How can an antibody grip a surface made largely of charged and polar groups, each of which already has a good partner in water? That is the problem posed by this site on a winged helix DNA-binding domain-containing protein from Candidatus Marsarchaeota group 2. Acids and bases lie close together across its helices, loops and strands, and a binder must replace the hydrogen bonds of whatever water it displaces.

The target sequence is: MSERVKIRLYILLTLYVYRELSFMGIYKILNGRFKLTKGRLDYHLKQLCQEGLLTYRKSFPFLDGSRVKYRITQKGIDEITEIRNMIEVHIGDFDNEH

The starting antibody Fv, with its heavy chain (HC) and light chain (LC), is: VH: QVQLQESGAEVMKPGASVKISCKATGYTFTGYIMEWVKQRPGHGLEWIGEINPLLGRTYYNEKFKGKATFTADTSSNTAYMQLSSLTSEDSAVYYCARSYAGMNYWGQGTTLTVSS VL: DIELTQSPATLSVTPGDSVSLSCRASQSINDQLHWYQQKSHESPRLLIKYASTLASGIPSRFSGSGSGTDFTLSINSVETEDFGMYFCQQTLEFPLTFGGGTKLEIK

Predicted complex (target, then binder):
């Protein structure tokens, strides 16, 4: 599994668990597990939002325009579900053959 | 074939609690999100929230926080919703539904009547 | 919360007519819009997922279109079994929300 795929999955799982996190909140959680620059994290978050797996909101009031919070969408949760189901099916197929 | 079987109709007094069950068959229960939906005449469909049966992870509509509590029993493939402190506003049909790219399978509905 | 506004509230037609039902979102929801049918005394049934994909077992006379804020459910040549309620639903943001519904009834 490529590192890109692992980073994307870990972002989805993190936001599934925490519901909502700022950029720096996500960065702190991922930083110890992956050698990930802030630029690379920003790229992944933008891609996930473009694909509809994440959404974001700016904090209210608008005096602090740097307060962006990310959230997982139901489509993002469906992606986690699909990956898990693929693993279960493959394990089941192996057991039946052996 | 996927089937969701809900518990039978309930008649309850105000202030009581009720627990509605949703038994899943025909698919891997822990592999899919379970949704809960309320339908009152004239109020359409309202999303109550959802549970991941594998993780126990829940999301509630803020409107129903403190009213609804979800659990799942993976040994019996059954999801539960408890409604507390019942009022006449809780009288409705309640559905469970399996979620994957929309609510693709629905229970038959549980009618709850709350009356003095 | 994302509000979904369905129009018309009621649509009266004769079997064989072709119809379009509208769902409008209060903000862009990309393609994360689903359509359900509910006949009298029945549970809702998924018709269209992700704006335009036909759900399993649904007749091809049903189709969906749109993205962003404006969505349409089309029924080509309405059959007597199609009368009932139609709801749209968004899944982009929690809380998940439904439109108020369109009643399709016989003229």
């Amino acid at each position: 599994m490529s590192e890109r795929v692992k980073i994307r999955l870990y972002i989805l799982l993190t936001l599934y668990v925490y519901r909502e996190l700022s950029f720096m909140g996500i960065y702190k959680i991922l930083n110890g597990r992956f050698k990930l620059t802030k630029g690379r994290l920003d790229y992944h978050l933008k891609q996930l939002c473009q694909e509809g797996l994440l959404t974001y909101r700016k904090s209210f009031p608008f005096l602090d325009g740097s307060r962006v919070k990310y959230r997982i969408t139901q489509k993002g949760i469906d992606e986690i579900t699909e990956i898990r189901n693929m693993i279960e099916v493959h394990i089941g197929d192996f057991d039946n053959e052996h | 074939q996927v089937q969701l079987q809900e518990s039978g109709a309930e008649v309850m007094k105000p202030g009581a609690s009720v627990k509605i069950s949703c038994k899943a068959t025909g698919y891997t229960f822990t592999g899919y999100i379970m949704e809960w939906v309320k339908q009152r005449p004239g109020h359409g469909l309202e999303w109550i929230g959802e549970i991941n049966p594998l993780l126990g992870r829940t999301y509630y509509n803020e409107k129903f926080k403190g009213k609804a509590t979800f659990t799942a029993d993976t040994s019996s493939n059954t999801a539960y919703m408890q409604l507390s402190s019942l009022t006449s506003e809780d009288s409705a049909v309640y559905y469970c539904a399996r979620s994957y790219a929309g609510m693709n399978y629905w229970g038959q509905g549980t009618t709850l009547t709350v009356s003095s | 919360d994302i509000e979904l506004t369905q129009s018309p509230a009621t649509l009266s037609v004769t079997p064989g007519d072709s119809v379009s039902l509208s769902c409008r979102a209060s903000q862009s929801i990309n393609d994360q819009l689903h359509w359900y049918q509910q006949k009298s005394h029945e549970s809702p049934r998924l018709l269209i997922k992700y704006a335009s994909t036909l759900a399993s077992g649904i007749p091809s006379r049903f189709s969906g279109s749109g993205s962003g804020t404006d969505f349409t459910l089309s029924i080509n040549s309405v059959e007597t079994e199609d009368f009932g309620m139609y709801f749209c639903q968004q899944t982009l943001e929690f809380p998940l929300t439904f439109g108020g519904g369109t009643k399709l009834e016989i003229k």

Numbering is sequential along each chain. Every structure and every change in binding described here is a computational prediction, unconfirmed by measurement. Each round modifies the best design so far, called the incumbent.

Round one changes HC threonine 30 to arginine in CDR-H1 and HC arginine 57 to serine in CDR-H2. The threonine's backbone hydrogen-bonds to target Arg84, while HC Arg57 lies against target Tyr16 and Val17 and bonds to their backbone. Following these substitutions, the antibody is predicted to bind about as tightly as the incumbent, which stays. HC Arg30 forms a salt bridge with target Glu88 but sits near the positive Arg84. HC Ser57 holds no lasting contact, and LC Gln32 gains a hydrogen bond to target Thr73. Gains and losses may simply cancel.

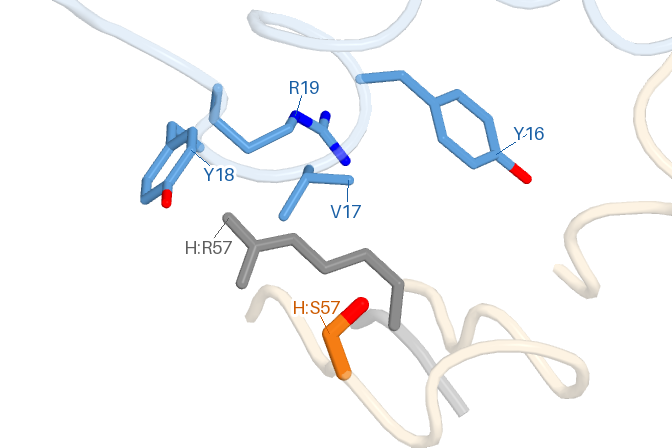
HC arginine 57 to serine, with the old side chain in gray, the new one in orange, and target Tyr16 through Arg19 in blue. In every panel, a dashed line is a polar contact in that particular model; the text counts only contacts that most of the models share.

Round two changes HC leucine 54 to histidine in CDR-H2 and LC aspartate 31 to asparagine in CDR-L1. The leucine rests on target Arg84, and the aspartate grazes target Lys75. When both are applied, predicted binding should remain much the same, so neither is kept. HC His54 still rests on Arg84 and adds a hydrogen bond to it, but LC Asn31 has no stable partner, and LC Tyr50 loses its bond to target Asp78. One polar contact seems to be traded for another.

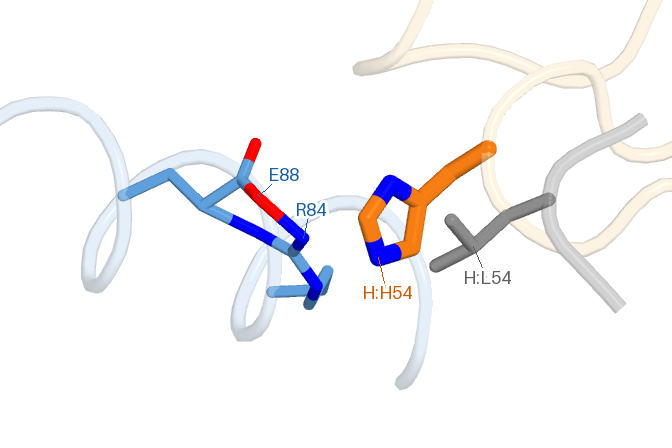
HC leucine 54 to histidine, beside target Arg84 and Glu88.

Round three changes LC tyrosine 50 to isoleucine in CDR-L2. The tyrosine leans on target Lys75 and hydrogen-bonds to Asp78. Engineered into the incumbent, this substitution is predicted to loosen binding greatly, and it is discarded. The variant cannot be placed reliably on the target, so its contacts are unknown. Isoleucine has neither a flat ring to set against the lysine nor a hydroxyl for the aspartate, which probably accounts for the loss.

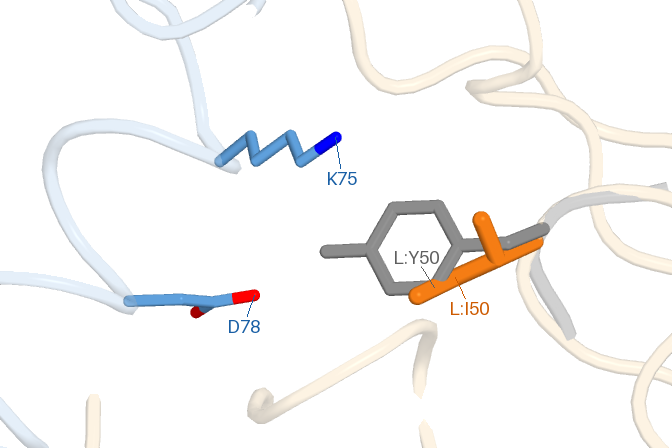
LC tyrosine 50 to isoleucine, overlaid on the incumbent's pose with target Lys75 and Asp78.

Round four changes HC tyrosine 59 to asparagine in CDR-H2 and HC tyrosine 100 to arginine in CDR-H3. Tyr59 touches target Tyr16 and Arg19 and bonds to the Tyr16 backbone. Tyr100 covers target Asp78, Thr81 and Glu82, bonding to the glutamate. For this variant, the modelled interface binds far worse, and the incumbent stands. No trustworthy arrangement of the complex emerges. Although arginine might seem suited to the nearby acids, removing two rings may cost too much packing, and neither substitution can be blamed alone.

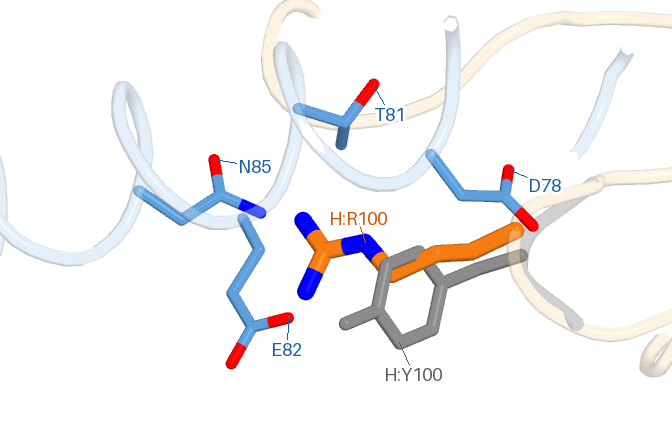
HC tyrosine 100 to arginine, overlaid on the incumbent's pose with target Asp78, Thr81, Glu82 and Asn85.

Round five changes HC arginine 57 to lysine and, in CDR-H3, HC serine 99 to lysine. The arginine holds the backbone of target Tyr16 and Val17, and the serine only brushes target Gln74 and Asp78. Following these substitutions, the antibody is expected to bind less tightly, and both are dropped. The binding geometry is too uncertain to show which lysine is responsible, or why.

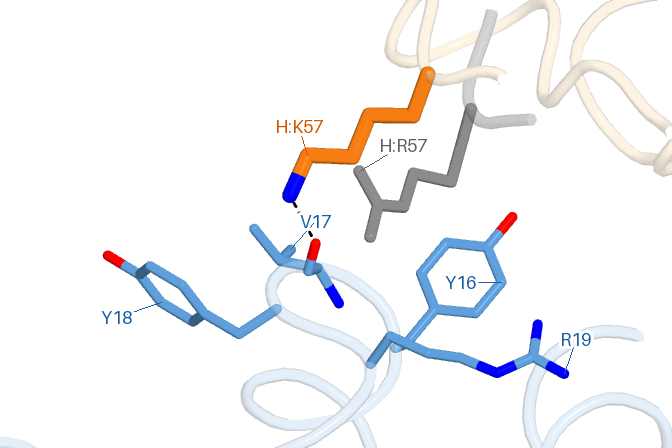
HC arginine 57 to lysine, beside target Tyr16 through Arg19.

Round six changes LC asparagine 30 to glutamine, at a CDR-L1 position with no consistent contact with the target. When it is applied, predicted binding should strengthen, and the variant becomes the incumbent. LC Gln30 lightly touches target Cys49, Gln50, Glu51 and Gly52, where a helix runs into a loop, while HC Tyr100 loses its hydrogen bond to target Glu82. The extra methylene plausibly brings the amide within reach of the helix end, though such light contacts are only a partial explanation.

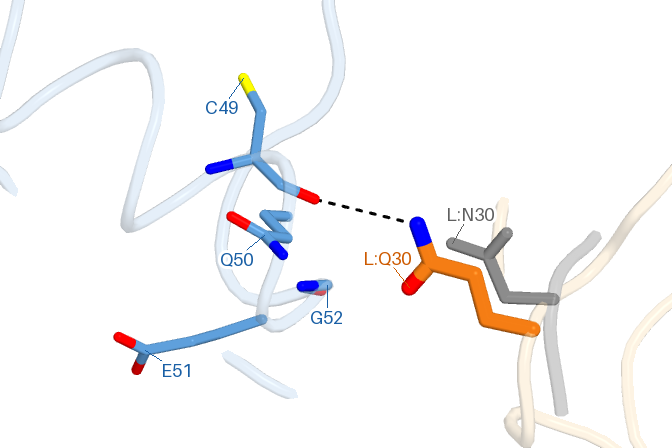
LC asparagine 30 to glutamine, beside target Cys49 through Gly52.

Round seven changes HC arginine 57 to threonine. In the new incumbent, this arginine merely skims target Tyr16 through Arg19. Built into that design, the substitution roughly preserves predicted binding and is not adopted. HC Thr57 just reaches target Arg19, so one marginal contact appears to replace another.

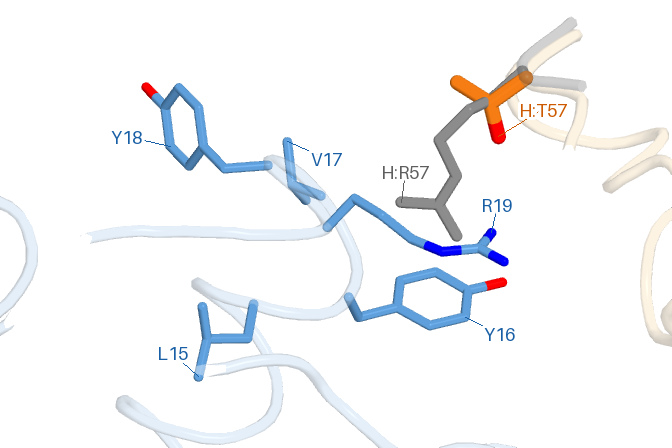
HC arginine 57 to threonine, beside target Leu15 through Arg19.

Round eight again changes HC arginine 57 to lysine and HC serine 99 to lysine, now with LC Gln30 present. Here the arginine skims target Tyr16 through Arg19, and the serine hydrogen-bonds to target Gln74. For this variant, computed binding is far worse, and the incumbent is retained. HC Lys57 grazes target Val17. HC Lys99 bonds to Gln74 and presses against it, but HC Glu35 loses its own bond to that glutamine. A long cation at position 99 may disturb this polar network, although its effect is not isolated.

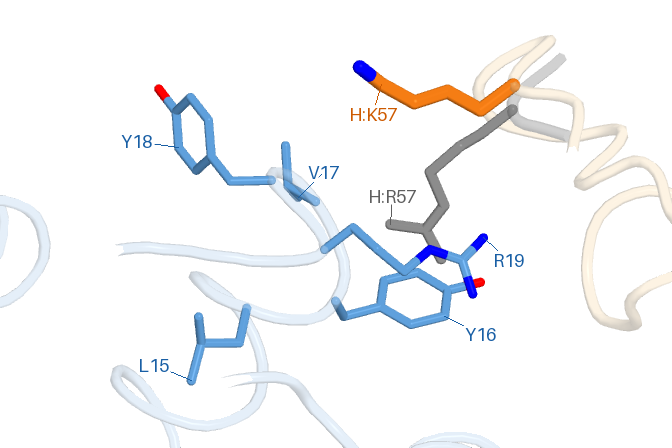
HC arginine 57 to lysine, beside target Leu15 through Arg19.

Round nine changes LC tyrosine 50 to leucine. The tyrosine still lies against target Lys75 and bonds to Asp78. Following this substitution, the antibody is predicted to bind less tightly, so tyrosine stays. LC Leu50 makes no sustained contact. Together with the isoleucine result, this suggests that hydrophobic bulk alone cannot stand in for a ring bearing a hydroxyl.

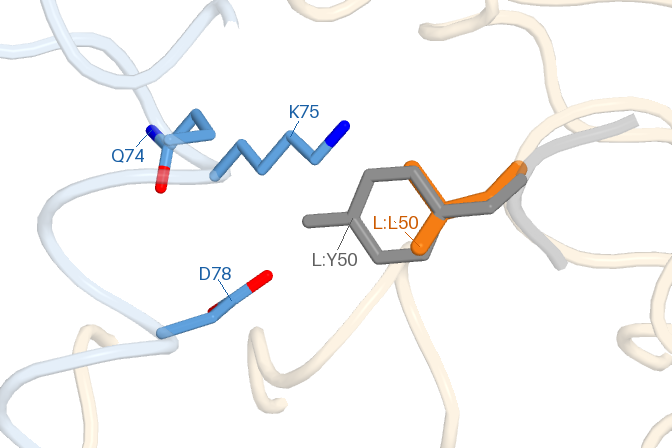
LC tyrosine 50 to leucine, beside target Gln74, Lys75 and Asp78.

Round ten changes HC tyrosine 59 to aspartate and HC serine 99 to asparagine. The tyrosine now rests on target Arg19, and the serine bonds to target Gln74. When the pair is applied, modelled binding should strengthen, and both are carried forward. HC Asp59 forms a salt bridge with Arg19, which now also lies near the positive HC Arg57. HC Asn99 fits against Gln74 without the serine's hydrogen bond, and Gln74 loses its bond to HC Glu35 and its packing with LC Thr91. Charge pairing is a tempting explanation, but either substitution could supply the gain.

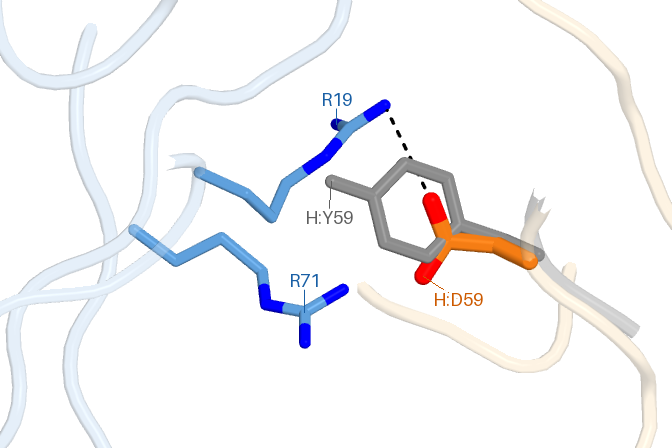
HC tyrosine 59 to aspartate, beside target Arg19 and Arg71.

Round eleven changes HC tyrosine 100 to phenylalanine, where the ring sits on target Asp78 and Thr81. Introduced into the incumbent, the substitution leaves predicted binding about level and is not kept. HC Phe100 covers the same two residues, implying that the hydroxyl contributes little in this design.

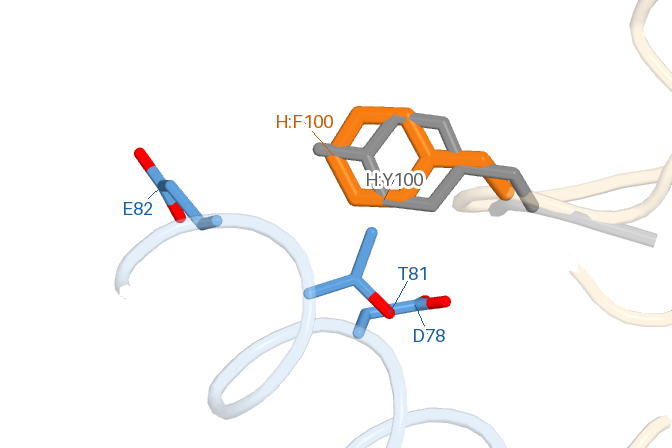
HC tyrosine 100 to phenylalanine, beside target Asp78, Thr81 and Glu82.

Round twelve changes HC arginine 57 to glutamine. In this incumbent, the arginine bonds to the backbone of target Tyr16 and Val17 and lies against Val17 and the similarly charged Arg19. For the glutamine variant, the interface is predicted to bind better, making it the new incumbent. HC Gln57 keeps the Val17 bond and the Arg19 packing, and the backbone of HC Gly31 gains a bond to target Arg84. Glutamine probably relieves repulsion while still reaching the target backbone. Serine and threonine, tried in earlier backgrounds, also remove the charge but lack that reach.

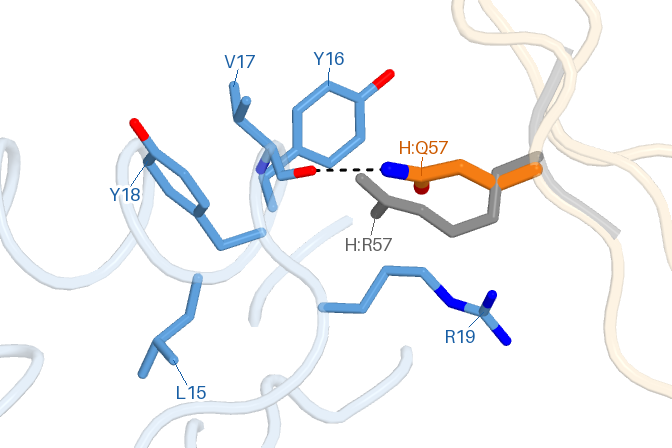
HC arginine 57 to glutamine, beside target Leu15 through Arg19.

Round thirteen changes HC glycine 31 to tyrosine and HC isoleucine 33 to serine, both in CDR-H1. The glycine's backbone bonds to target Arg84, and the isoleucine brushes target Gln74. Following these substitutions, the antibody is expected to bind far less tightly, and both are rejected. HC Tyr31 lies against target Arg84 and Glu88 and bonds to the latter, but HC Ser33 finds no steady partner, the antibody shifts on the target, and HC Asn99 no longer packs against Gln74. Added bulk at 31, lost bulk at 33, or both may unsettle the wider fit.

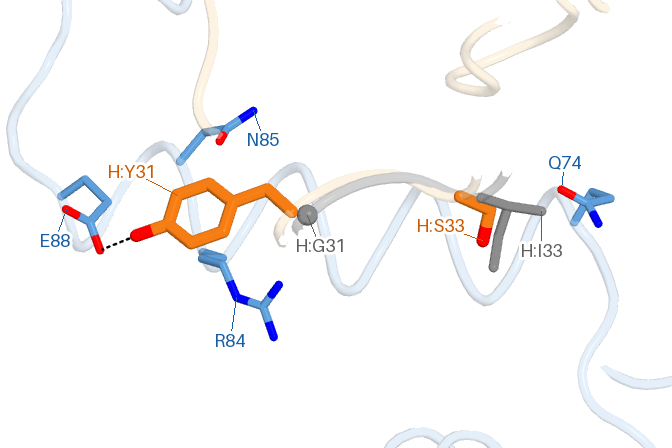
HC glycine 31 to tyrosine and HC isoleucine 33 to serine, with target Gln74, Arg84, Asn85 and Glu88.

Round fourteen changes HC aspartate 59 back to tyrosine. The aspartate by now forms salt bridges with both target Arg19 and Arg71. When the reversion is applied, predicted binding should persist nearly unchanged, and aspartate stays. HC Tyr59 rests on Arg19, and that packing seems worth about as much as the salt bridges, perhaps because charged groups are costly to strip of water. This hints that HC Asn99 matters in round ten, though position 57 has changed since.

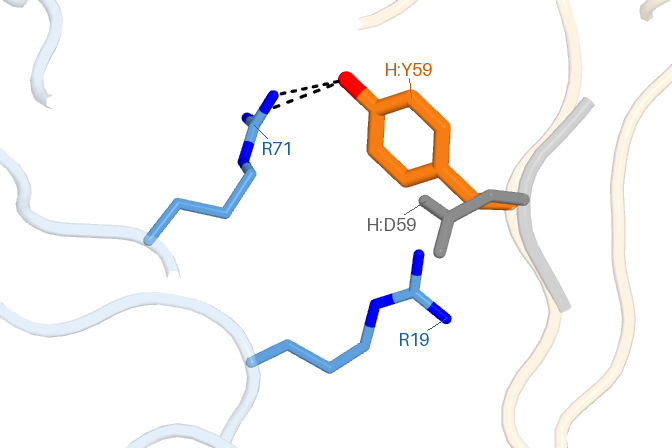
HC aspartate 59 to tyrosine, beside target Arg19 and Arg71.

Round fifteen changes HC asparagine 99 to histidine, where the asparagine sits against target Gln74. Engineered into the incumbent, the substitution loosens predicted binding and is set aside. HC His99 keeps the packing and bonds to target Gln74 and Asp78, while Gln74 also gains a bond from HC Glu50 and packing from LC Thr91. These richer contacts do not explain the loss. Histidine, like lysine, may be too large for the position.

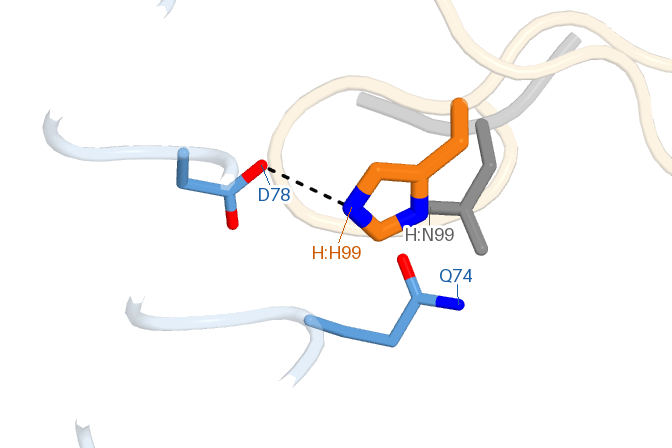
HC asparagine 99 to histidine, beside target Gln74 and Asp78.

The best design overall is the one from round twelve, carrying LC Gln30 with HC Gln57, Asp59 and Asn99. It is predicted to bind far better than the starting antibody, and its interface is modelled with confidence.

Its sequence is: VH: QVQLQESGAEVMKPGASVKISCKATGYTFTGYIMEWVKQRPGHGLEWIGEINPLLGQTDYNEKFKGKATFTADTSSNTAYMQLSSLTSEDSAVYYCARNYAGMNYWGQGTTLTVSS VL: DIELTQSPATLSVTPGDSVSLSCRASQSIQDQLHWYQQKSHESPRLLIKYASTLASGIPSRFSGSGSGTDFTLSINSVETEDFGMYFCQQTLEFPLTFGGGTKLEIK

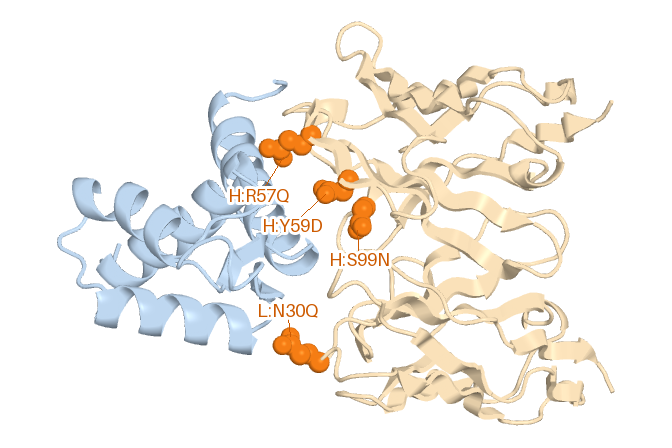
The whole final complex, with the target in pale blue, the antibody in pale orange, and the side chains that differ from the start as orange spheres.

The predictions favor a binder that sets aromatic rings against the target helix bearing Lys75, Asp78 and Thr81. LC position 50 prefers tyrosine, which offers both packing and a hydrogen bond, while HC position 100 accepts tyrosine or phenylalanine. Around them, LC Asp31 pairs with target Lys75, LC Gln32 lies against the same lysine, and the backbone of HC Ala101 bonds to target Asp78.

Away from that helix, the predictions favor neutral amides long enough to reach the target's backbone: LC Gln30 bonds to Cys49 in the final model, and HC Gln57 to Val17. Facing target Arg19, HC position 59 can use either aspartate or tyrosine, and beside target Gln74, HC position 99 appears to suit a compact polar residue such as asparagine. The predictions argue against aliphatic residues at LC 50 and histidine at HC 99. They also disfavor three HC pairs whose members are not tested alone: lysines at 57 and 99, Asn59 with Arg100, and Tyr31 with Ser33. On this polar surface, extra hydrogen bonds do not by themselves mean tighter predicted binding.